# Minibinder mutations against a Pseudomonadota response regulator

The target was a response regulator from Pseudomonadota.

Target sequence: MSNRPVVLVVEDDVLVRVVTTEILEENGYAPLVASSADEGLVTLVNRPEVEVVVTDVILPGTLDGLGFVSEIRKRWPHKAVVVTSGRAPEMAAANAPNTVFLQKPFDQKALVAALSQAQTV

Starting binder sequence: MSWEELLKIFLSGLGLEDGFNYVMAVPQGKSSPRVARKLRRALRGVIKDQLKNVEREKDPEKRRILEEQLEIVKELLKDEEFRRFLEEE

Co-folded model of the target and the binder:
């Protein structure tokens, strides 16, 4: 079977989730999906092969997207994170290595560039 | 009111406003054919779920609210351009 890099997409908007996963598949990634930070954390525990997480900054539940990123940095500091937002990024506080911000809506070029950048910083 | 405005109101009411921006990228030629097809399919699913939600809701107060949202969908479906977009290839 192909050895495609595994990317976890954490997004509660079904329309955004569909776009993001299709772009990933078109570009040689294997997407996994979660609709909340809590589901995303369970997935990260169960699927250690996840190399990159693409997560919305606004997520339902008790843990928002920034809290989710903080937890990833603490528990899996080597995994790359792309944080997506519908607003211009004000995420200077999420100034961590392996973390890149990406404004929605994004196209294929922007998503792929963000993934590459997050994995090289 | 245009179908684009009605769609934005409908999707925003469901917490899908970011998704609306991707839907609008399709007629602008900014989406690959596969992305466009998947978006149309997902949007059809969202509309179908709304129709089911009204039928399944037992609380009269909540059902009245869902029926108001359904009226937005009915107006959307009257627009031939929206129907063509939705049915697409």
């Amino acid at each position: 079977m192909s050895n495609r890099p595994v990317v976890l997409v954490v997004e509660d908007d079904v329309l955004v989730r569909v776009v993001t996963t299709e772009i990933l598949e078109e570009n040689g990634y294997a997407p996994l999906v979660a609709s909340s930070a809590d589901e995303g954390l369970v997935t990260l525990v169960n699927r250690p092969e996840v190399e990159v997480v693409v997560t919305d900054v606004i997520l339902p539940g008790t843990l928002d997207g920034l809290g989710f990123v903080s937890e990833i940095r603490k528990r899996w500091p080597h995994k790359a994170v792309v944080v997506t937002s519908g607003r211009a990024p004000e995420m200077a506080a999420a100034n961590a290595p392996n973390t890149v911000f990406l404004q929605k809506p994004f196209d294929q070029k922007a998503l792929v560039a963000a993934l590459s950048q997050a994995q090289t910083v | 009111m245009s179908w684009e405005e009605l769609l934005k109101i409908f999707l925003s009411g469901l917490g899908l406003e970011d998704g609306f921006n991707y839907v609008m990228a399709v007629p602008q030629g900014k989406s690959s054919p596969r992305v466009a097809r998947k978006l149309r399919r997902a949007l059809r699913g969202v509309i179908k779920d709304q129709l089911k939600n009204v039928e399944r809701e037992k609380d009269p107060e909540k059902r009245r609210i869902l029926e108001e949202q359904l009226e937005i969908v009915k107006e959307l479906l009257k627009d031939e351009e929206f129907r063509r977009f939705l049915e697409e290839e």

All structures and binding outcomes here were predicted by computer, and none was measured.

## L16→M

L16→M performed about the same in silico as the starting binder, which remained the template, the best design so far and the base for the next. Leucine had rested against target D13, V14 and L15. Methionine kept D13 and L15 but not V14, and binder V35 lost contact with target V19, at no evident cost.

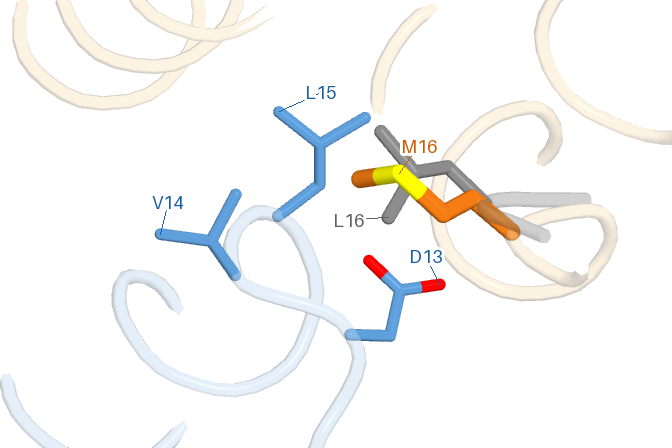
L16→M beside target D13, V14 and L15, with the old side chain in gray, the new one in orange and target residues in blue. Each close-up shows one of several predicted models, with close polar atoms joined by dashes; only those that persist from model to model count as bonds in the text.

## D18→F/L43→W

D18→F/L43→W was predicted to destabilize the complex severely and was discarded. Binder D18 had formed a salt bridge with target K104, despite lying near the like charge of target D56. Phenylalanine touched target G86 and K104 but could not pair charges, while binder position 43 only grazed target L15 before and after. Elsewhere, binder V23 gained target L15 and binder V35 lost target V19. The missing salt bridge was a plausible cause, though neither mutation was tested alone.

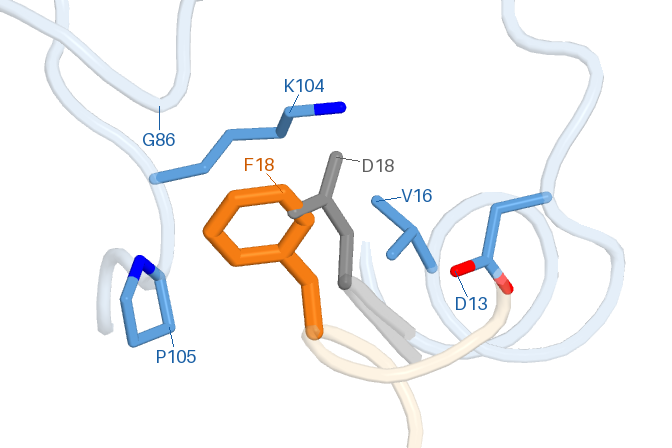
D18→F among target D13, V16, G86, K104 and P105.

## R34→K

With R34→K, predicted binding was essentially unchanged, and the template stayed. In helix 3 of the binder, arginine had made a salt bridge with target E22. Lysine touched E22 without the bridge, which suggested that this pairing was dispensable, perhaps because binder K38 also paired with E22.

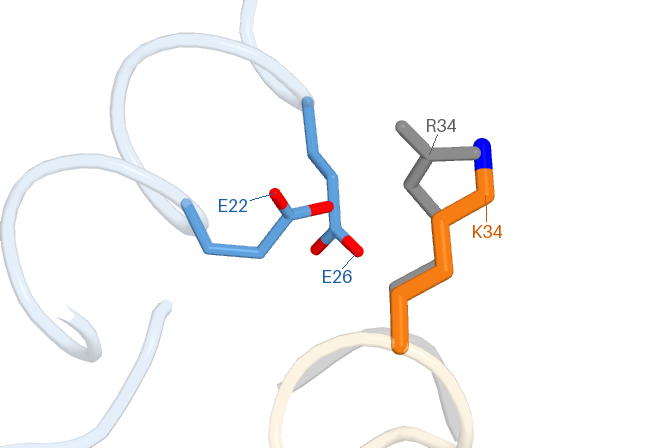
R34→K near target E22 and E26.

## L39→R

L39→R underperformed the template by a wide margin in silico. Binder L39 had lain against target L15 and V19, and the mutant could not be placed reliably on the target. The likely difficulty was burying a charged group against these nonpolar side chains.

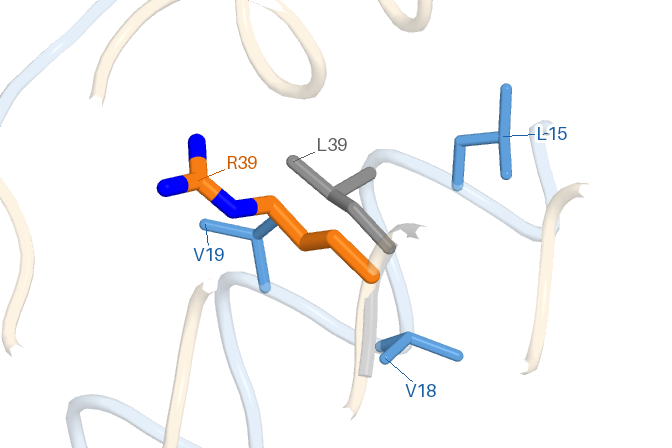
L39→R with target L15, V18 and V19.

## D18→E

The D18→E design was level with the template in silico and was not adopted. Glutamate preserved the salt bridge to target K104, while sitting near the negative charges of target D56 and now E11. Either acid appeared able to serve here.

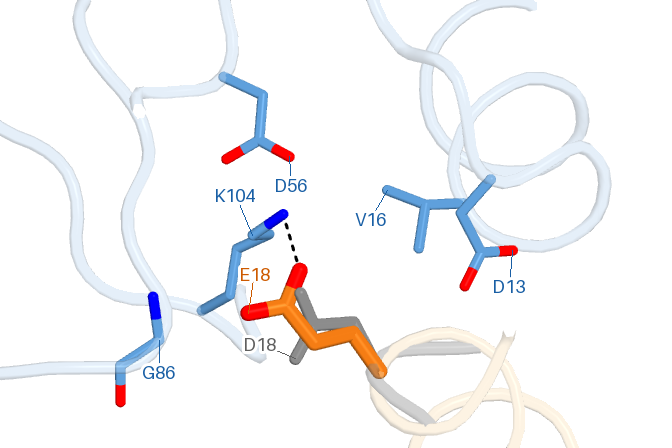
D18→E with target D13, V16, D56, G86 and K104.

## G19→Y/R34→H

A large destabilization was predicted for G19→Y/R34→H. In the template, the backbone of binder G19 hydrogen-bonded to target D13, and binder R34 paired with target E22. The mutant had no dependable binding arrangement. Since glycine lets a backbone approach closely, crowding by tyrosine was a reasonable explanation, although histidine may have contributed.

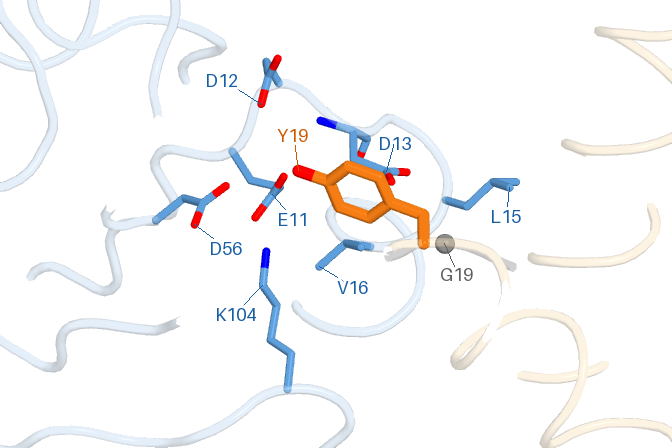
G19→Y laid onto the template's pose, with nearby target residues including D13, L15, V16 and K104.

## Y22→F

Y22→F outperformed the template in silico and replaced it. In binder helix 2, tyrosine had contacted target V16, V19 and P105 and hydrogen-bonded to the backbone of target F106. Phenylalanine gave up that bond, kept the other contacts and added packing against target K104 and F106. This largely nonpolar site seemed to fit the ring better without its hydroxyl.

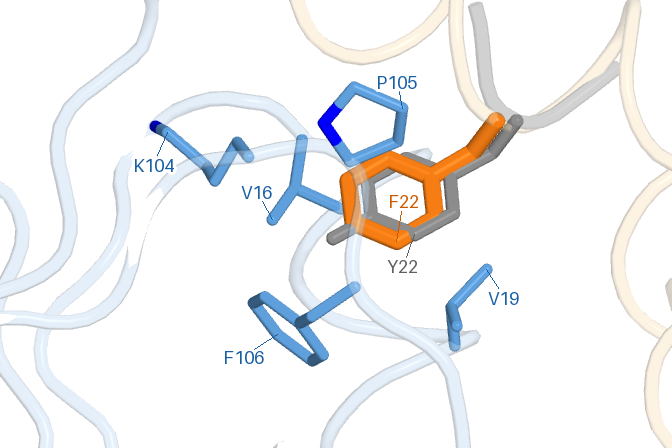
Y22→F among target V16, V19, K104, P105 and F106.

## L11→F/R34→E

Made on the template carrying F22, L11→F/R34→E underperformed heavily in silico. Position 11, in binder helix 1, kept its contact with target L15. At binder position 34, the salt bridge to target E22 gave way to neighboring negative charges. Because lysine had been tolerated without the bridge, repulsion was a likelier cause than the lost pairing, but a cost from the larger F11 could not be excluded.

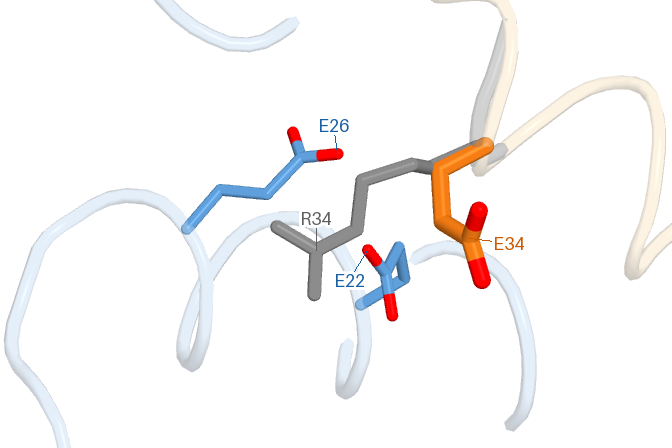
R34→E beside target E22 and E26.

## G19→F/L39→A

G19→F/L39→A was predicted to destabilize the complex greatly. No trustworthy pose emerged, leaving only the old contacts as clues. A ring at binder position 19 may have obstructed the backbone's approach to target D13, while alanine probably covered less of target L15 and V19 than leucine had. Their effects could not be separated.

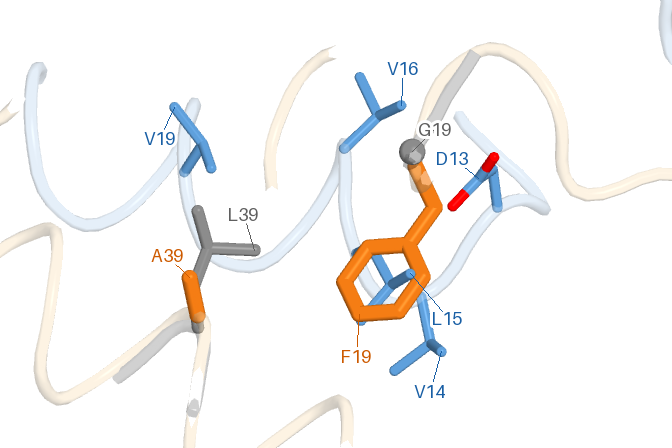
G19→F/L39→A laid onto the template's pose, with target D13, V14, L15, V16 and V19.

## N21→R

N21→R made no appreciable difference to predicted binding, so the template was retained. Arginine kept asparagine's contact with target P105 and added a hydrogen bond to the backbone of target G86. The cost of ordering and desolvating a long side chain may have offset that bond.

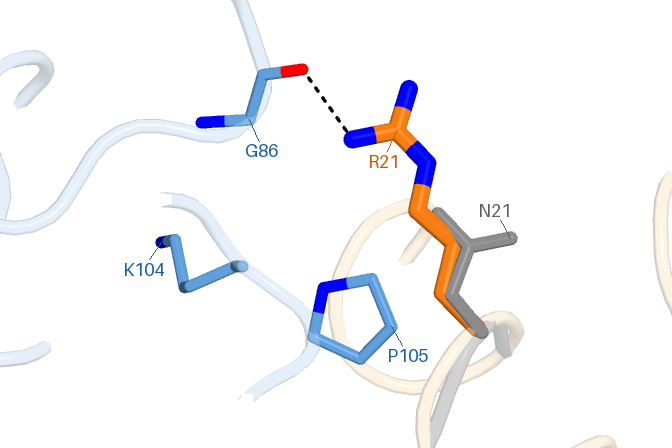
N21→R near target G86, K104 and P105.

## G15→H/L39→W

The G15→H/L39→W design underperformed in silico. Binder loop position 15 only brushed target D13 with either residue, and W39 met target L15 and V19 as leucine had. These contacts did not explain the decline.

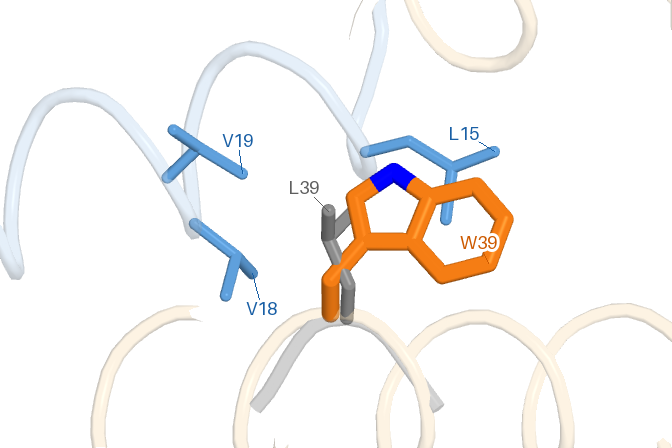
L39→W against target L15, V18 and V19.

## E17→Q/D18→G

For E17→Q/D18→G, the prediction was a less stable complex. Binder position 17 stayed in marginal contact with target D13. Glycine at 18 lost both the packing and the salt bridge with target K104, and merely skimmed target D13 and V16. This again pointed to the value of an acid at 18, though glycine could also have loosened helix 2 and Q17 was not tested alone.

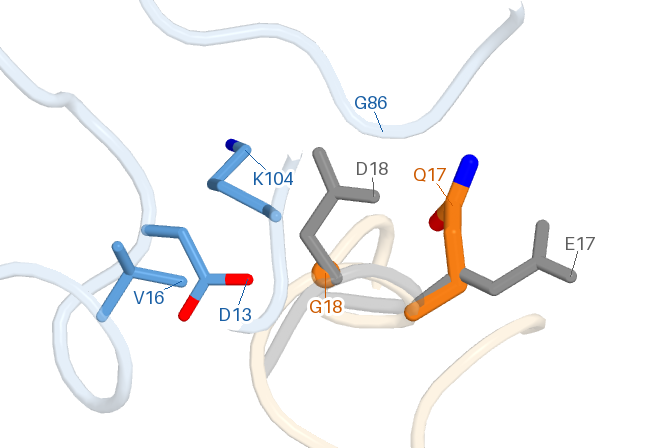
E17→Q/D18→G with target D13, V16, G86 and K104.

## N21→L/S31→L

N21→L/S31→L was predicted to stabilize the complex and became the template, retaining F22. Binder L21 reached target K104 as well as P105, which asparagine had already touched. Binder loop position 31, previously without a steady partner, now lightly met target V19 and F106, and binder V35 gained target I23. Broader nonpolar contact probably helped, but neither leucine could be credited individually.

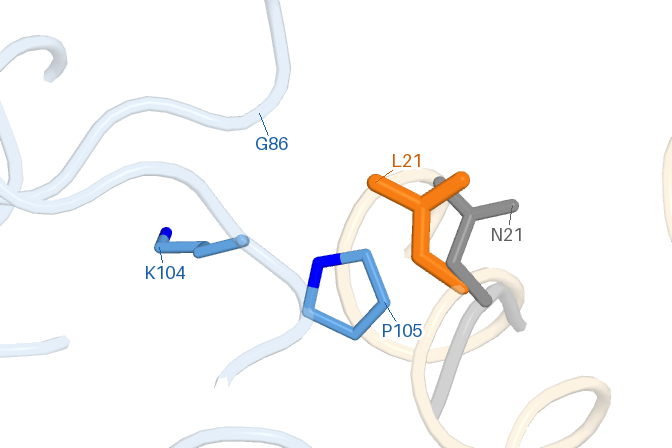
N21→L beside target G86, K104 and P105.

## K38→E/A42→F

Against the updated template, K38→E/A42→F underperformed sharply in silico. Binder position 38 lost its salt bridge with target E22 and touched target V18 instead, while position 42 moved from target V18 to L15.

The whole binder shifted. Its V23, S32 and R34 gained contacts with target L15, E22 and V18, respectively, and its L11, L16 and D18 drew away from target L15, D13 and D56. Charge reversal, added bulk or both may have displaced helix 3.

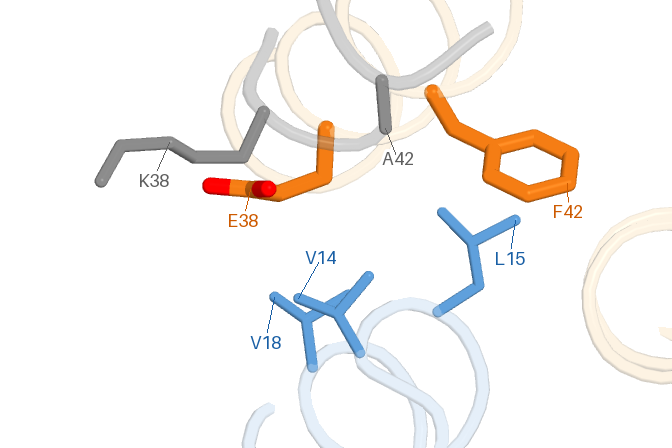
K38→E/A42→F with target V14, L15 and V18, the old binder laid onto the new pose.

## V35→T

V35→T left predicted stability about where it was and was not carried forward. Like valine, threonine contacted target V19 and E22, but it exchanged packing against target I23 for a hydrogen bond to target E26. Binder L31 also settled against target V19. The gains and the loss apparently balanced.

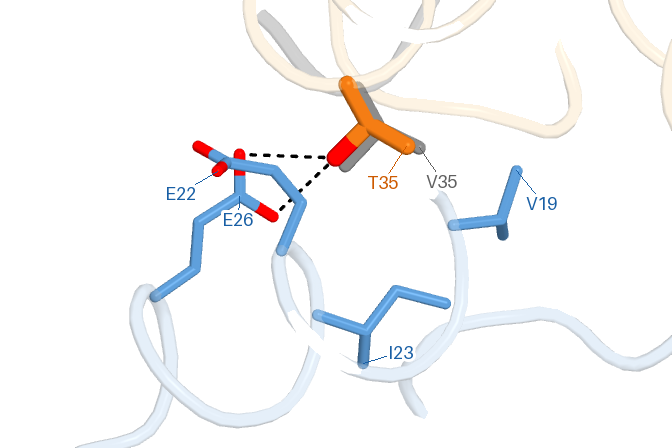
V35→T among target V19, E22, I23 and E26.

## L11→Y

In silico, L11→Y underperformed the template. Tyrosine kept leucine's contact with target L15 and added a hydrogen bond to target D13, so the contacts alone gave no reason for the loss. An aromatic ring may have fitted poorly here, which would also agree with the earlier design containing F11.

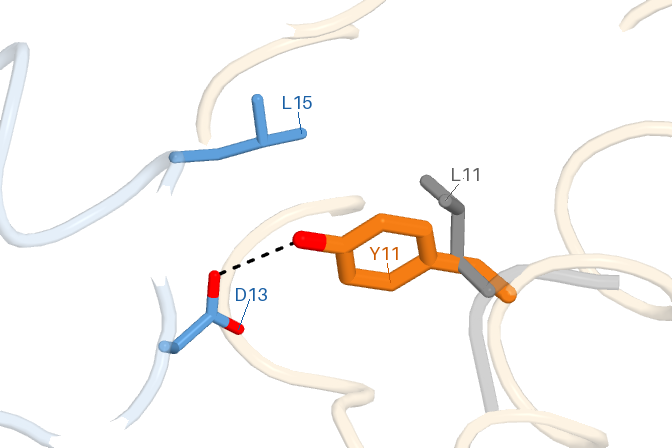
L11→Y next to target D13 and L15.

## L16→H

L16→H roughly matched the template in silico and was not kept. Histidine retained leucine's contacts with target D13 and L15, lost V14 and hydrogen-bonded to D13. As with methionine, contact with target V14 seemed optional.

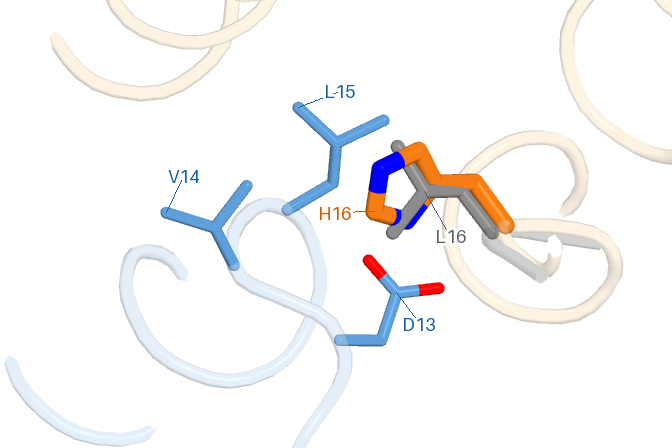
L16→H beside target D13, V14 and L15.

## Final design: N21→L/Y22→F/S31→L

The best design carried N21→L/Y22→F/S31→L and far outperformed the starting binder in silico. Its interface was modelled with confidence and also included a salt bridge between binder E17 and target R87.

Final binder sequence: MSWEELLKIFLSGLGLEDGFLFVMAVPQGKLSPRVARKLRRALRGVIKDQLKNVEREKDPEKRRILEEQLEIVKELLKDEEFRRFLEEE

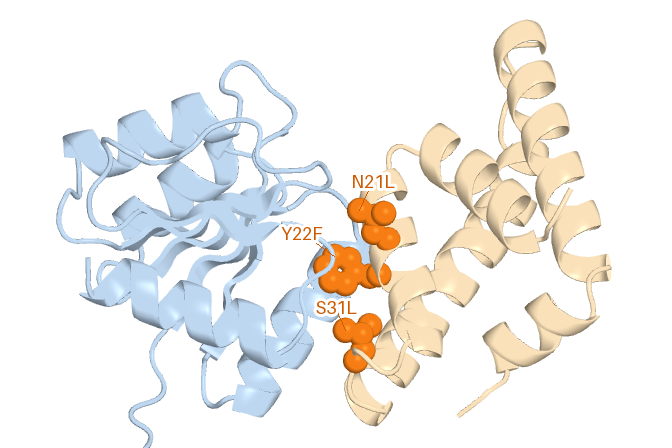
The final complex, with the target in pale blue, the binder in pale orange and the side chains changed by N21→L/Y22→F/S31→L as orange spheres.

## What this target wants from a binder

The predictions favored well-fitted nonpolar side chains over the target's L15–I23 helical surface and K104–F106 loop. Binder F22 spanned both and was the only mutation to help on its own, while L21 and L31 helped as a pair. Binder L11, L16, V35, L39 and A42 completed the coverage, with some latitude at 16 and 35.

Around this core, the predictions favored complementary charges: an acid at binder position 18 for target K104, and basic residues at 34 and 38 for target E22. Binder S32 and the backbone of G19 supplied hydrogen bonds to target E26 and D13, respectively.

Single mutations argued against arginine at binder position 39 and tyrosine at 11. Paired mutations argued, less conclusively, against bulk at 19 or 42, acids at 34 or 38, loss of the acid at 18, and alanine or tryptophan at 39. Added hydrogen bonds did not improve predicted binding, whereas both improvements came with broader nonpolar packing.